Student: The target is a universal stress protein from Pseudomonadota: MFQNILVAVDGSPHAHRAATVAAAIADKFGAPLTILYVMPRLGSADTPAELTELGRTEHVSLTEADLLRNAAQSVVDAAKDAVTQFGLHNVTTMIDHGDAAERIIACCKRHDIDLIVMGRRGLGDLAGLLMGSVSQKISHLAPCPCLTVPVP

The starting design is a 92-residue minibinder: SAVEELIKDVKRYRKRYNEMLQDDGYDDEEVSRYLRKKVRKLRKELKNFSDEELEEVEKRLEKMLKEEYNGLLTRAILIIVKLILRIRRRRQ

Co-folded model of the target and the binder:
């Protein structure tokens, strides 16, 4: 049965609902849950001096990349809070960078994930024809079962 | 008001960012550049806000996070608002 569960989140409401569903499944099987957020690669190579002006002017040295990394941490923390407030405690958060589908699949292989949970677009968006491109790629390419959770 | 226009911009940029994530026509670098550009733009605007305006923006963004998407951009802007307020309060 399922022994290692991953939920992919993106800070959207459907991703948070997917995390709740994943938590219920993980609790039922006594499995650890990994919460993964994949963000775009961020580097300082394209950050001219004006992008760091806030830090210097306000006596804080933070680049736009630093701010976005902190925001990404906030995304996974919020998802973790949602699942732990309902009793699930074996939860790990992870942040990766790059193409979401590629990084999710890589995470599944590296950590022996045997169930992927993610959100998908709701029925009002011609469900089944207009799955989000990430969830569509994962459903076809993943090395394990994939569960998509619709937006209500 | 300046607060209303800023909140309107945050919502608009968040929507556009989410659309870019769903569209295979945008690579990772383009999405990253859009995000950094909009964060920079809003940061410049926020540094000219009064403490009262910043406190109202903080309240509005926290409400949005409870009711709407927990998006990357909204959280980045909230971090900026809290940092500016923290720095100004320490000068007192």

How does it sit?

Tutor: Every structure and outcome here is a computed prediction, untested by experiment. The binder's second and fourth helices do most of the work. Its Val31, Leu35, Val39, Leu72, Ile79 and Ile80 cover a largely nonpolar target surface including Pro40, Leu67, Leu68 and Ala71. Nearby, binder Asp28 forms a salt bridge with target Arg41, and binder Arg43 with target Glu64.

Student: The first round makes three swaps in the binder: Tyr17Arg, Asp24Ser and Glu68Asp. What happens?

Tutor: It ranks lower than the start. Asp68 settles against target Pro13, but positions 17 and 24 lose their faint contacts. The binder shifts, breaking Arg36's salt bridge to target Asp46 and Arg43's hydrogen bond to the target backbone.

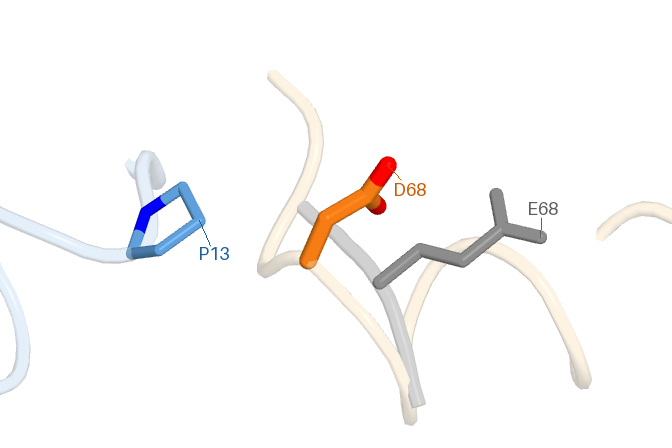
Glu68Asp beside target Pro13, with the old side chain gray, the new one orange and target residues blue. Only one of the repeated predictions is pictured each time, with dashes for its possible hydrogen bonds; the discussion ignores those that don't recur across predictions.

Student: What about Arg43Lys with Arg75Asn?

Tutor: The ranking is about level, so the start remains the current lead. Lysine loses the backbone hydrogen bond to target Leu62 but, being positive, still pairs with target Glu64. Asn75 touches target Ser74 without arginine's hydrogen bond, and the binder shifts.

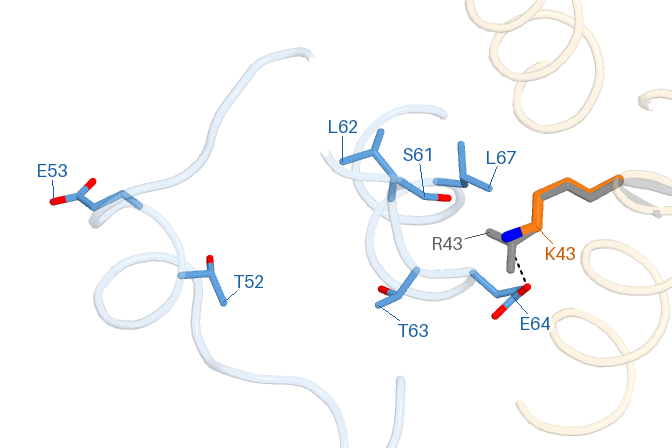
Arg43Lys near target Leu62, Thr63 and Glu64.

Student: And Gln22Ala with Ile80Leu?

Tutor: That ranks higher and becomes the current lead. Position 22 trades a faint contact with target Ser133 for others with Gly124 and Leu126. Leu80 lies against target Leu67, as isoleucine did, and binder Ala76 now joins it. Leucine's shape may suit that nonpolar spot, though neither swap is isolated.

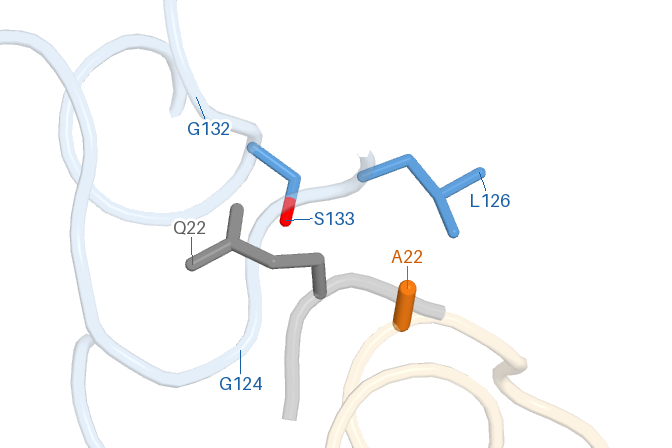
Gln22Ala near target Gly124, Leu126 and Ser133.

Student: Next, Glu19Asp and Arg40Lys?

Tutor: There is little change, and the current lead stays. Asp19 gives up a marginal contact with target Leu126. Lys40 still touches target Glu64 without the salt bridge, so that bridge seems dispensable.

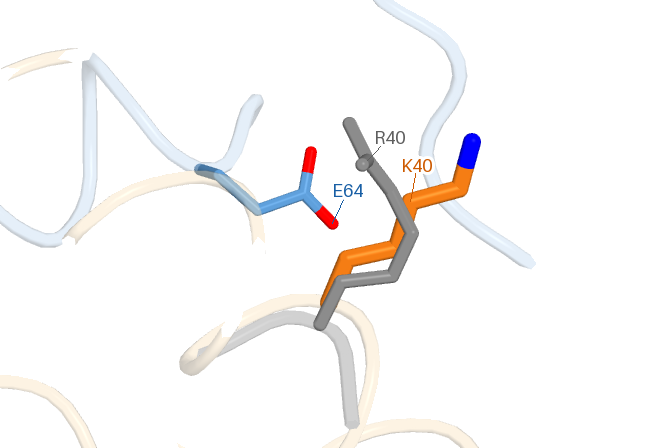
Arg40Lys beside target Glu64.

Student: How do Leu21Arg, Leu35Trp and Leu72Val fare?

Tutor: Together they are expected to hurt. Arg21 leaves target Leu123 and hydrogen-bonds to the target backbone. The bulky Trp35 reaches target Leu67 as well as Leu68, while the shorter Val72 exchanges target Met39 for Leu68. Binder Val39 loses its contacts, suggesting that the resized side chains disturb the central fit.

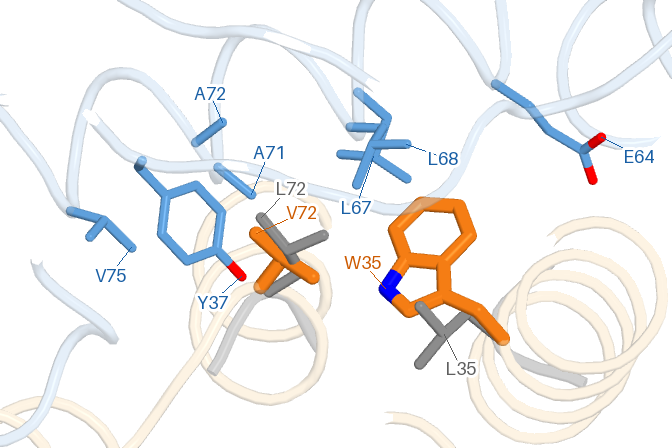
Leu72Val and Leu35Trp among target Tyr37, Leu67, Leu68 and Ala71.

Student: Tyr17Phe with Arg40Asp?

Tutor: This pair ranks lower. Phe17 sits more firmly against target Pro40, but Asp40 puts a negative charge beside target Glu64, where arginine made a salt bridge. Repulsion is a plausible cause.

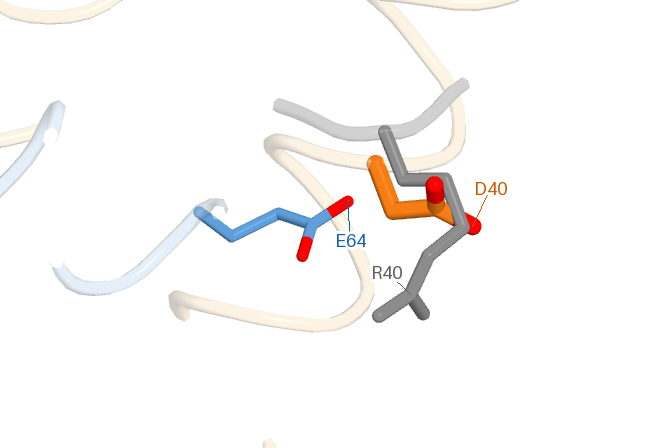
Arg40Asp next to target Glu64.

Student: What do Asn18Asp and Arg43Gln do?

Tutor: They are expected to hurt. Asp18 gains a salt bridge with target Arg121, but neutral Gln43 touches target Leu51 and loses arginine's bonds to Glu64 and Leu62. Lysine was tolerated here, so the missing charge may matter.

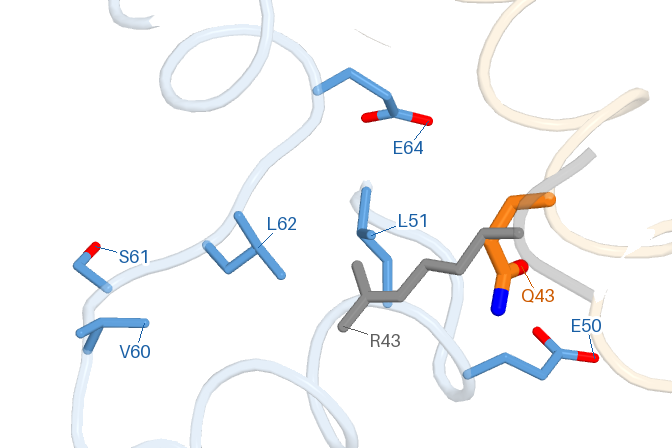
Arg43Gln near target Leu51, Leu62 and Glu64.

Student: Suppose Tyr17Phe comes with Leu35Tyr?

Tutor: The design ranks far lower, with no reliable placement on the target. Phe17 allowed a placement earlier, so suspicion falls on Tyr35, which brings a ring and a polar hydroxyl to where leucine met target Leu68.

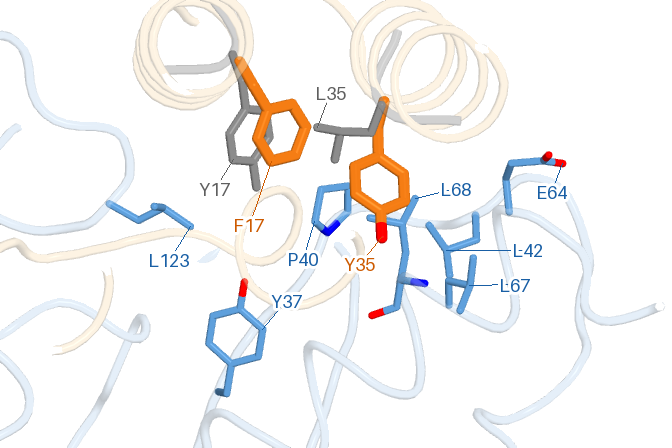
Leu35Tyr and Tyr17Phe laid onto the earlier design's pose, near target Pro40, Leu68 and Leu123.

Student: How about Arg40Tyr, Ile79His and Leu80Met?

Tutor: They are expected to hurt a great deal. Tyr40 touches target Glu64 but cannot form a salt bridge. His79 hydrogen-bonds to target Asn70 and loses Ala71, while Met80 keeps target Leu67. A polar ring may suit this patch poorly, but the contacts don't explain so large a drop.

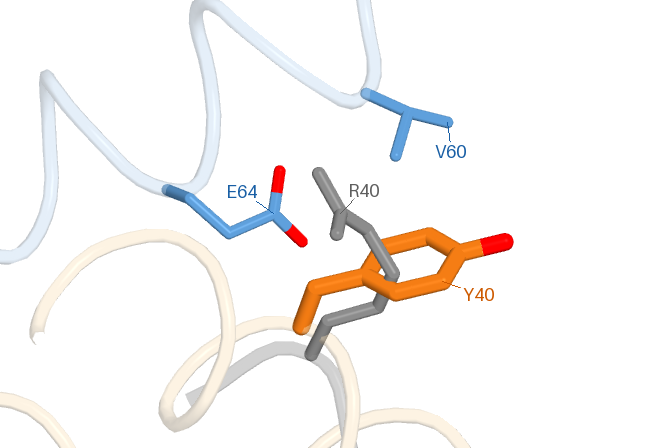
Arg40Tyr near target Val60 and Glu64.

Student: And Asn18Asp with Arg43His?

Tutor: Lower in the ranking. Asp18 finds no lasting partner, and histidine, usually neutral, meets target Leu51 instead of Glu64. Binder Asp28 also loses its salt bridge. Position 43 may well need its charge, although Asn18Asp accompanies both neutral replacements and could share the blame.

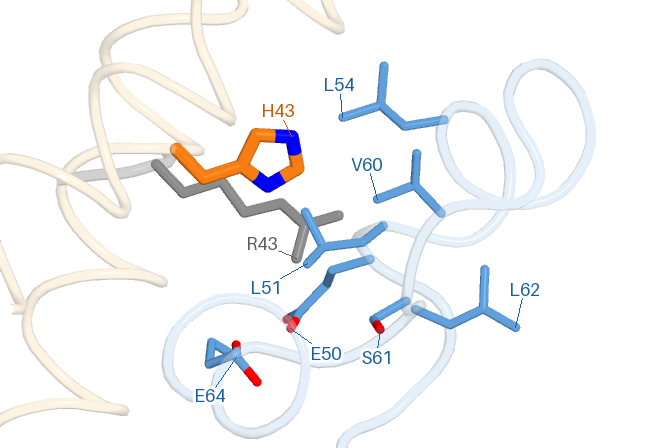
Arg43His near target Leu51, Leu62 and Glu64.

Student: What comes of Val39Gln, Leu73Lys and Leu80Ala?

Tutor: The variant ranks much lower, and how it would sit is uncertain. Val39 and Leu80 covered target Leu68 and Leu67, with Leu73 just brushing Leu68. Making two of them polar and shortening the third probably strips the nonpolar cover from those leucines.

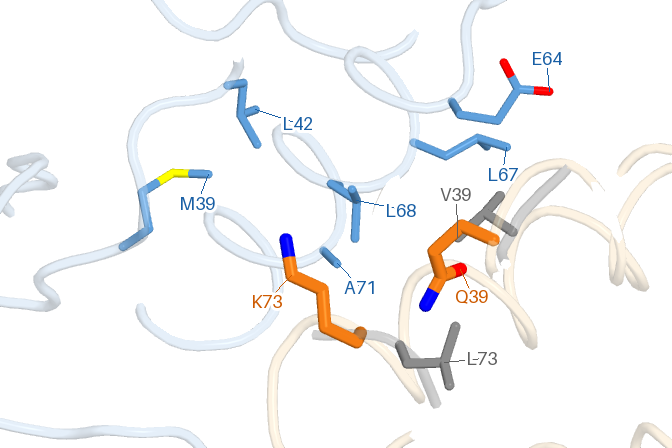
Val39Gln and Leu73Lys laid onto the earlier design's pose, near target Glu64, Leu67 and Leu68.

Student: Now Ser32Gly and Asn70His?

Tutor: These are expected to help, and both enter the current lead. Gly32 loses serine's hydrogen bond to the backbone of target Arg41, and His70 only grazes target Gly11 and Leu123. However, binder Glu29 and Arg36 gain contacts with target Arg41 and Leu42, respectively. Removing a side chain may let the helix settle against that loop, though histidine could contribute too.

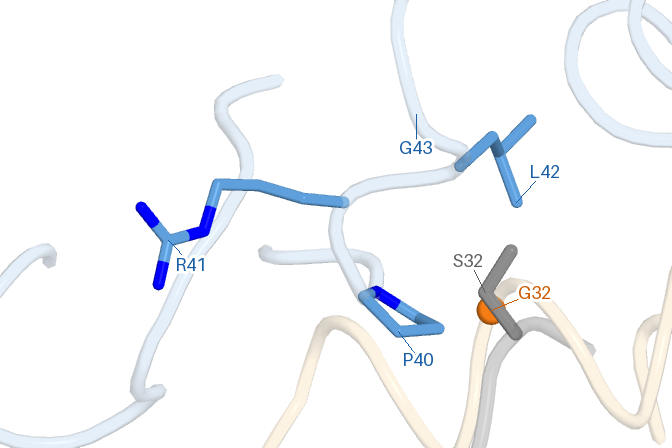
Ser32Gly beside target Pro40, Arg41 and Leu42.

Student: Glu29His, Leu35Phe and Val39Leu?

Tutor: That combination ranks far lower. His29 adds a hydrogen bond to target Arg41 and Phe35 keeps target Leu68, but Leu39 leaves target Glu64 and Leu68 for Leu67. The binder shifts, and its Leu72 loses target Tyr37. Extra bulk probably fits badly here, even when nonpolar.

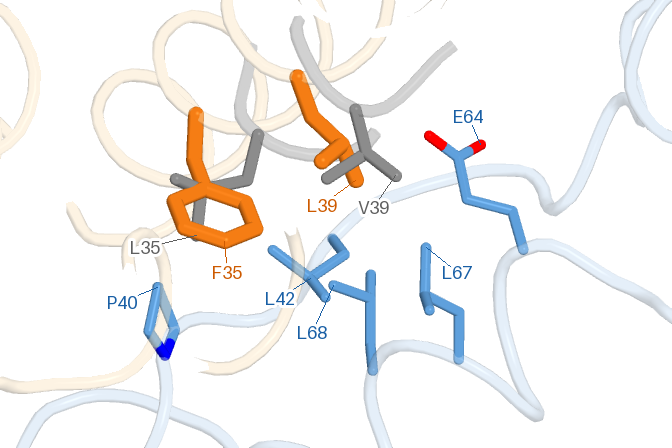
Val39Leu and Leu35Phe near target Glu64, Leu67 and Leu68.

Student: What about Asn18Leu and Val31Ile?

Tutor: They make no clear difference and are not kept. Position 18 moves from target Leu123 to Leu126, while Ile31 rests on target Pro40 as valine did, so there seems to be a little room there.

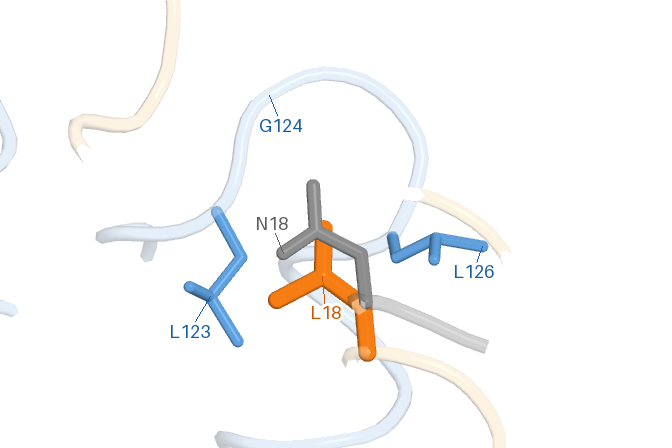
Asn18Leu near target Leu123, Gly124 and Leu126.

Student: And Asp24Glu with Tyr26Asn?

Tutor: The design ranks about the same, leaving the current lead in place. Position 24 loses its slight touch on target Lys137, and position 26 its hydrogen bond to the backbone of target Ala100. Neither loop contact appears essential.

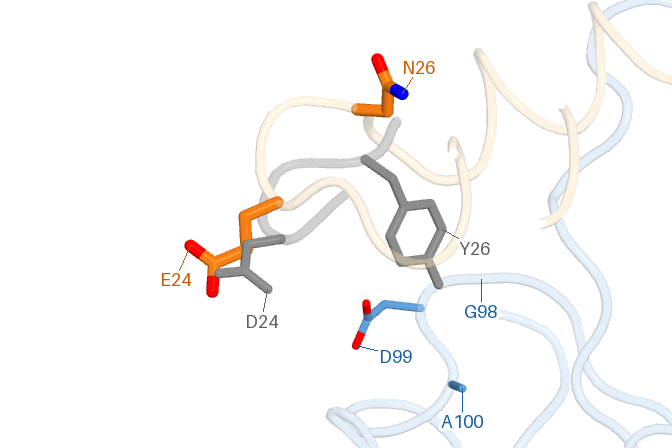
Tyr26Asn and Asp24Glu, with target Gly98, Asp99 and Ala100.

Student: How do Leu35Val, Ala76Gly and Ile84Phe compare?

Tutor: They rank lower. Val35 still reaches target Leu68, and Phe84 loses isoleucine's faint contacts. Gly76 lacks the methyl group that met target Leu67 and Leu68, which may leave a gap; glycine also tends to weaken helices.

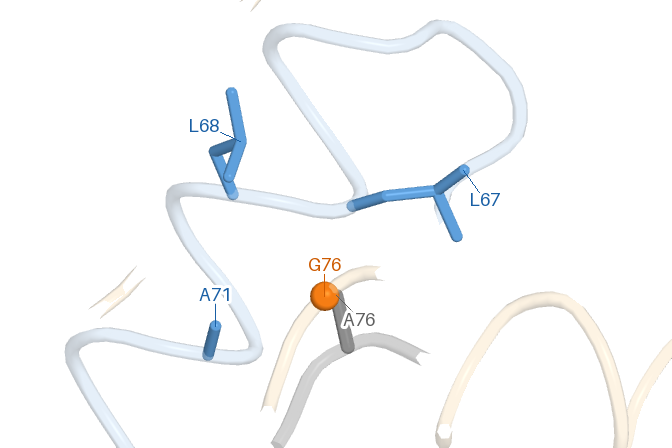
Ala76Gly near target Leu67, Leu68 and Ala71.

Student: What about Arg36Ile, Arg75Ala and Ile84Leu?

Tutor: This ranks higher and becomes the current lead. Ile36 gives up arginine's salt bridge to target Asp46 and hydrogen bond to Leu42, yet still touches Leu42, Glu64, Ala65 and Leu68. That mostly nonpolar site may prefer isoleucine. Ala75 keeps only target Ala71, and Leu84 has no stable contact. Elsewhere, binder Asp24 pairs with target Lys137 and binder Leu35 reaches target Pro40. The credit belongs to the set.

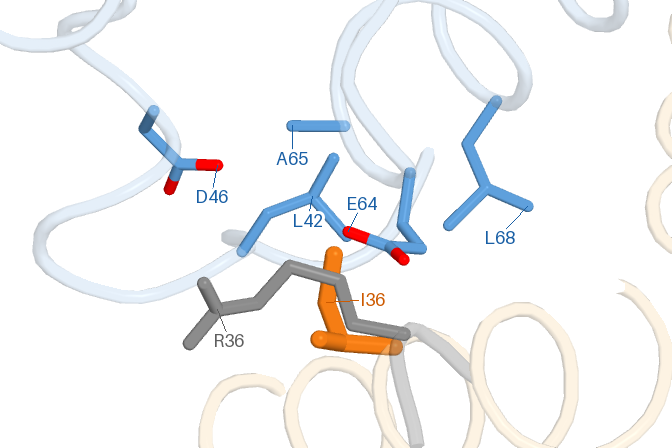
Arg36Ile among target Leu42, Asp46, Glu64, Ala65 and Leu68.

Student: Which design is best overall?

Tutor: That one, carrying Gln22Ala, Ser32Gly, Arg36Ile, Asn70His, Arg75Ala, Ile80Leu and Ile84Leu. It ranks far higher than the start, with a confidently predicted interface. Its sequence is: SAVEELIKDVKRYRKRYNEMLADDGYDDEEVGRYLIKKVRKLRKELKNFSDEELEEVEKRLEKMLKEEYHGLLTAAILILVKLLLRIRRRRQ

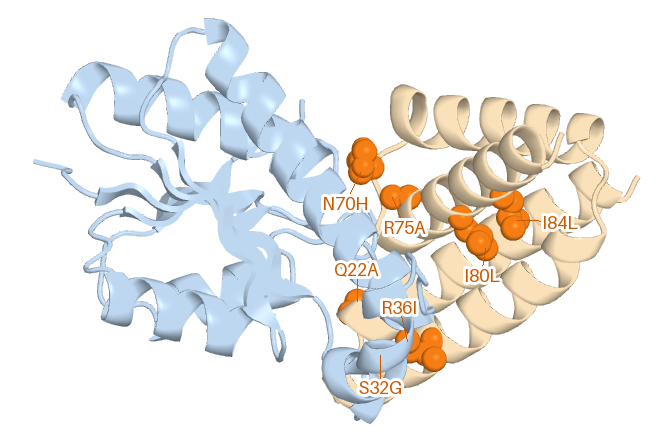
The whole final complex, with the target pale blue, the binder pale orange and side chains that differ from the start as orange spheres.

Student: So what does this target want from a binder?

Tutor: The predictions favor closely fitted nonpolar side chains over target Leu67, Leu68 and Ala71, supplied by binder Leu35, Ile36, Val39, Leu72, Ala76, Ile79 and Leu80, with valine or isoleucine at 31 against target Pro40.

Around that core, they favor binder Asp28 facing target Arg41 and positive side chains at 40 and 43 facing target Glu64. The best design also has small residues at 22, 32 and 75, and its His70 hydrogen-bonds to target Gly11 and Ser74.

They disfavor aromatic rings at binder position 35, larger or polar residues at 39, trimming 76 or 80, and negative charge beside target Glu64. Since the swaps come in groups, these preferences are inferences, but preserving the central fit appears to matter more than adding polar bonds at its edge.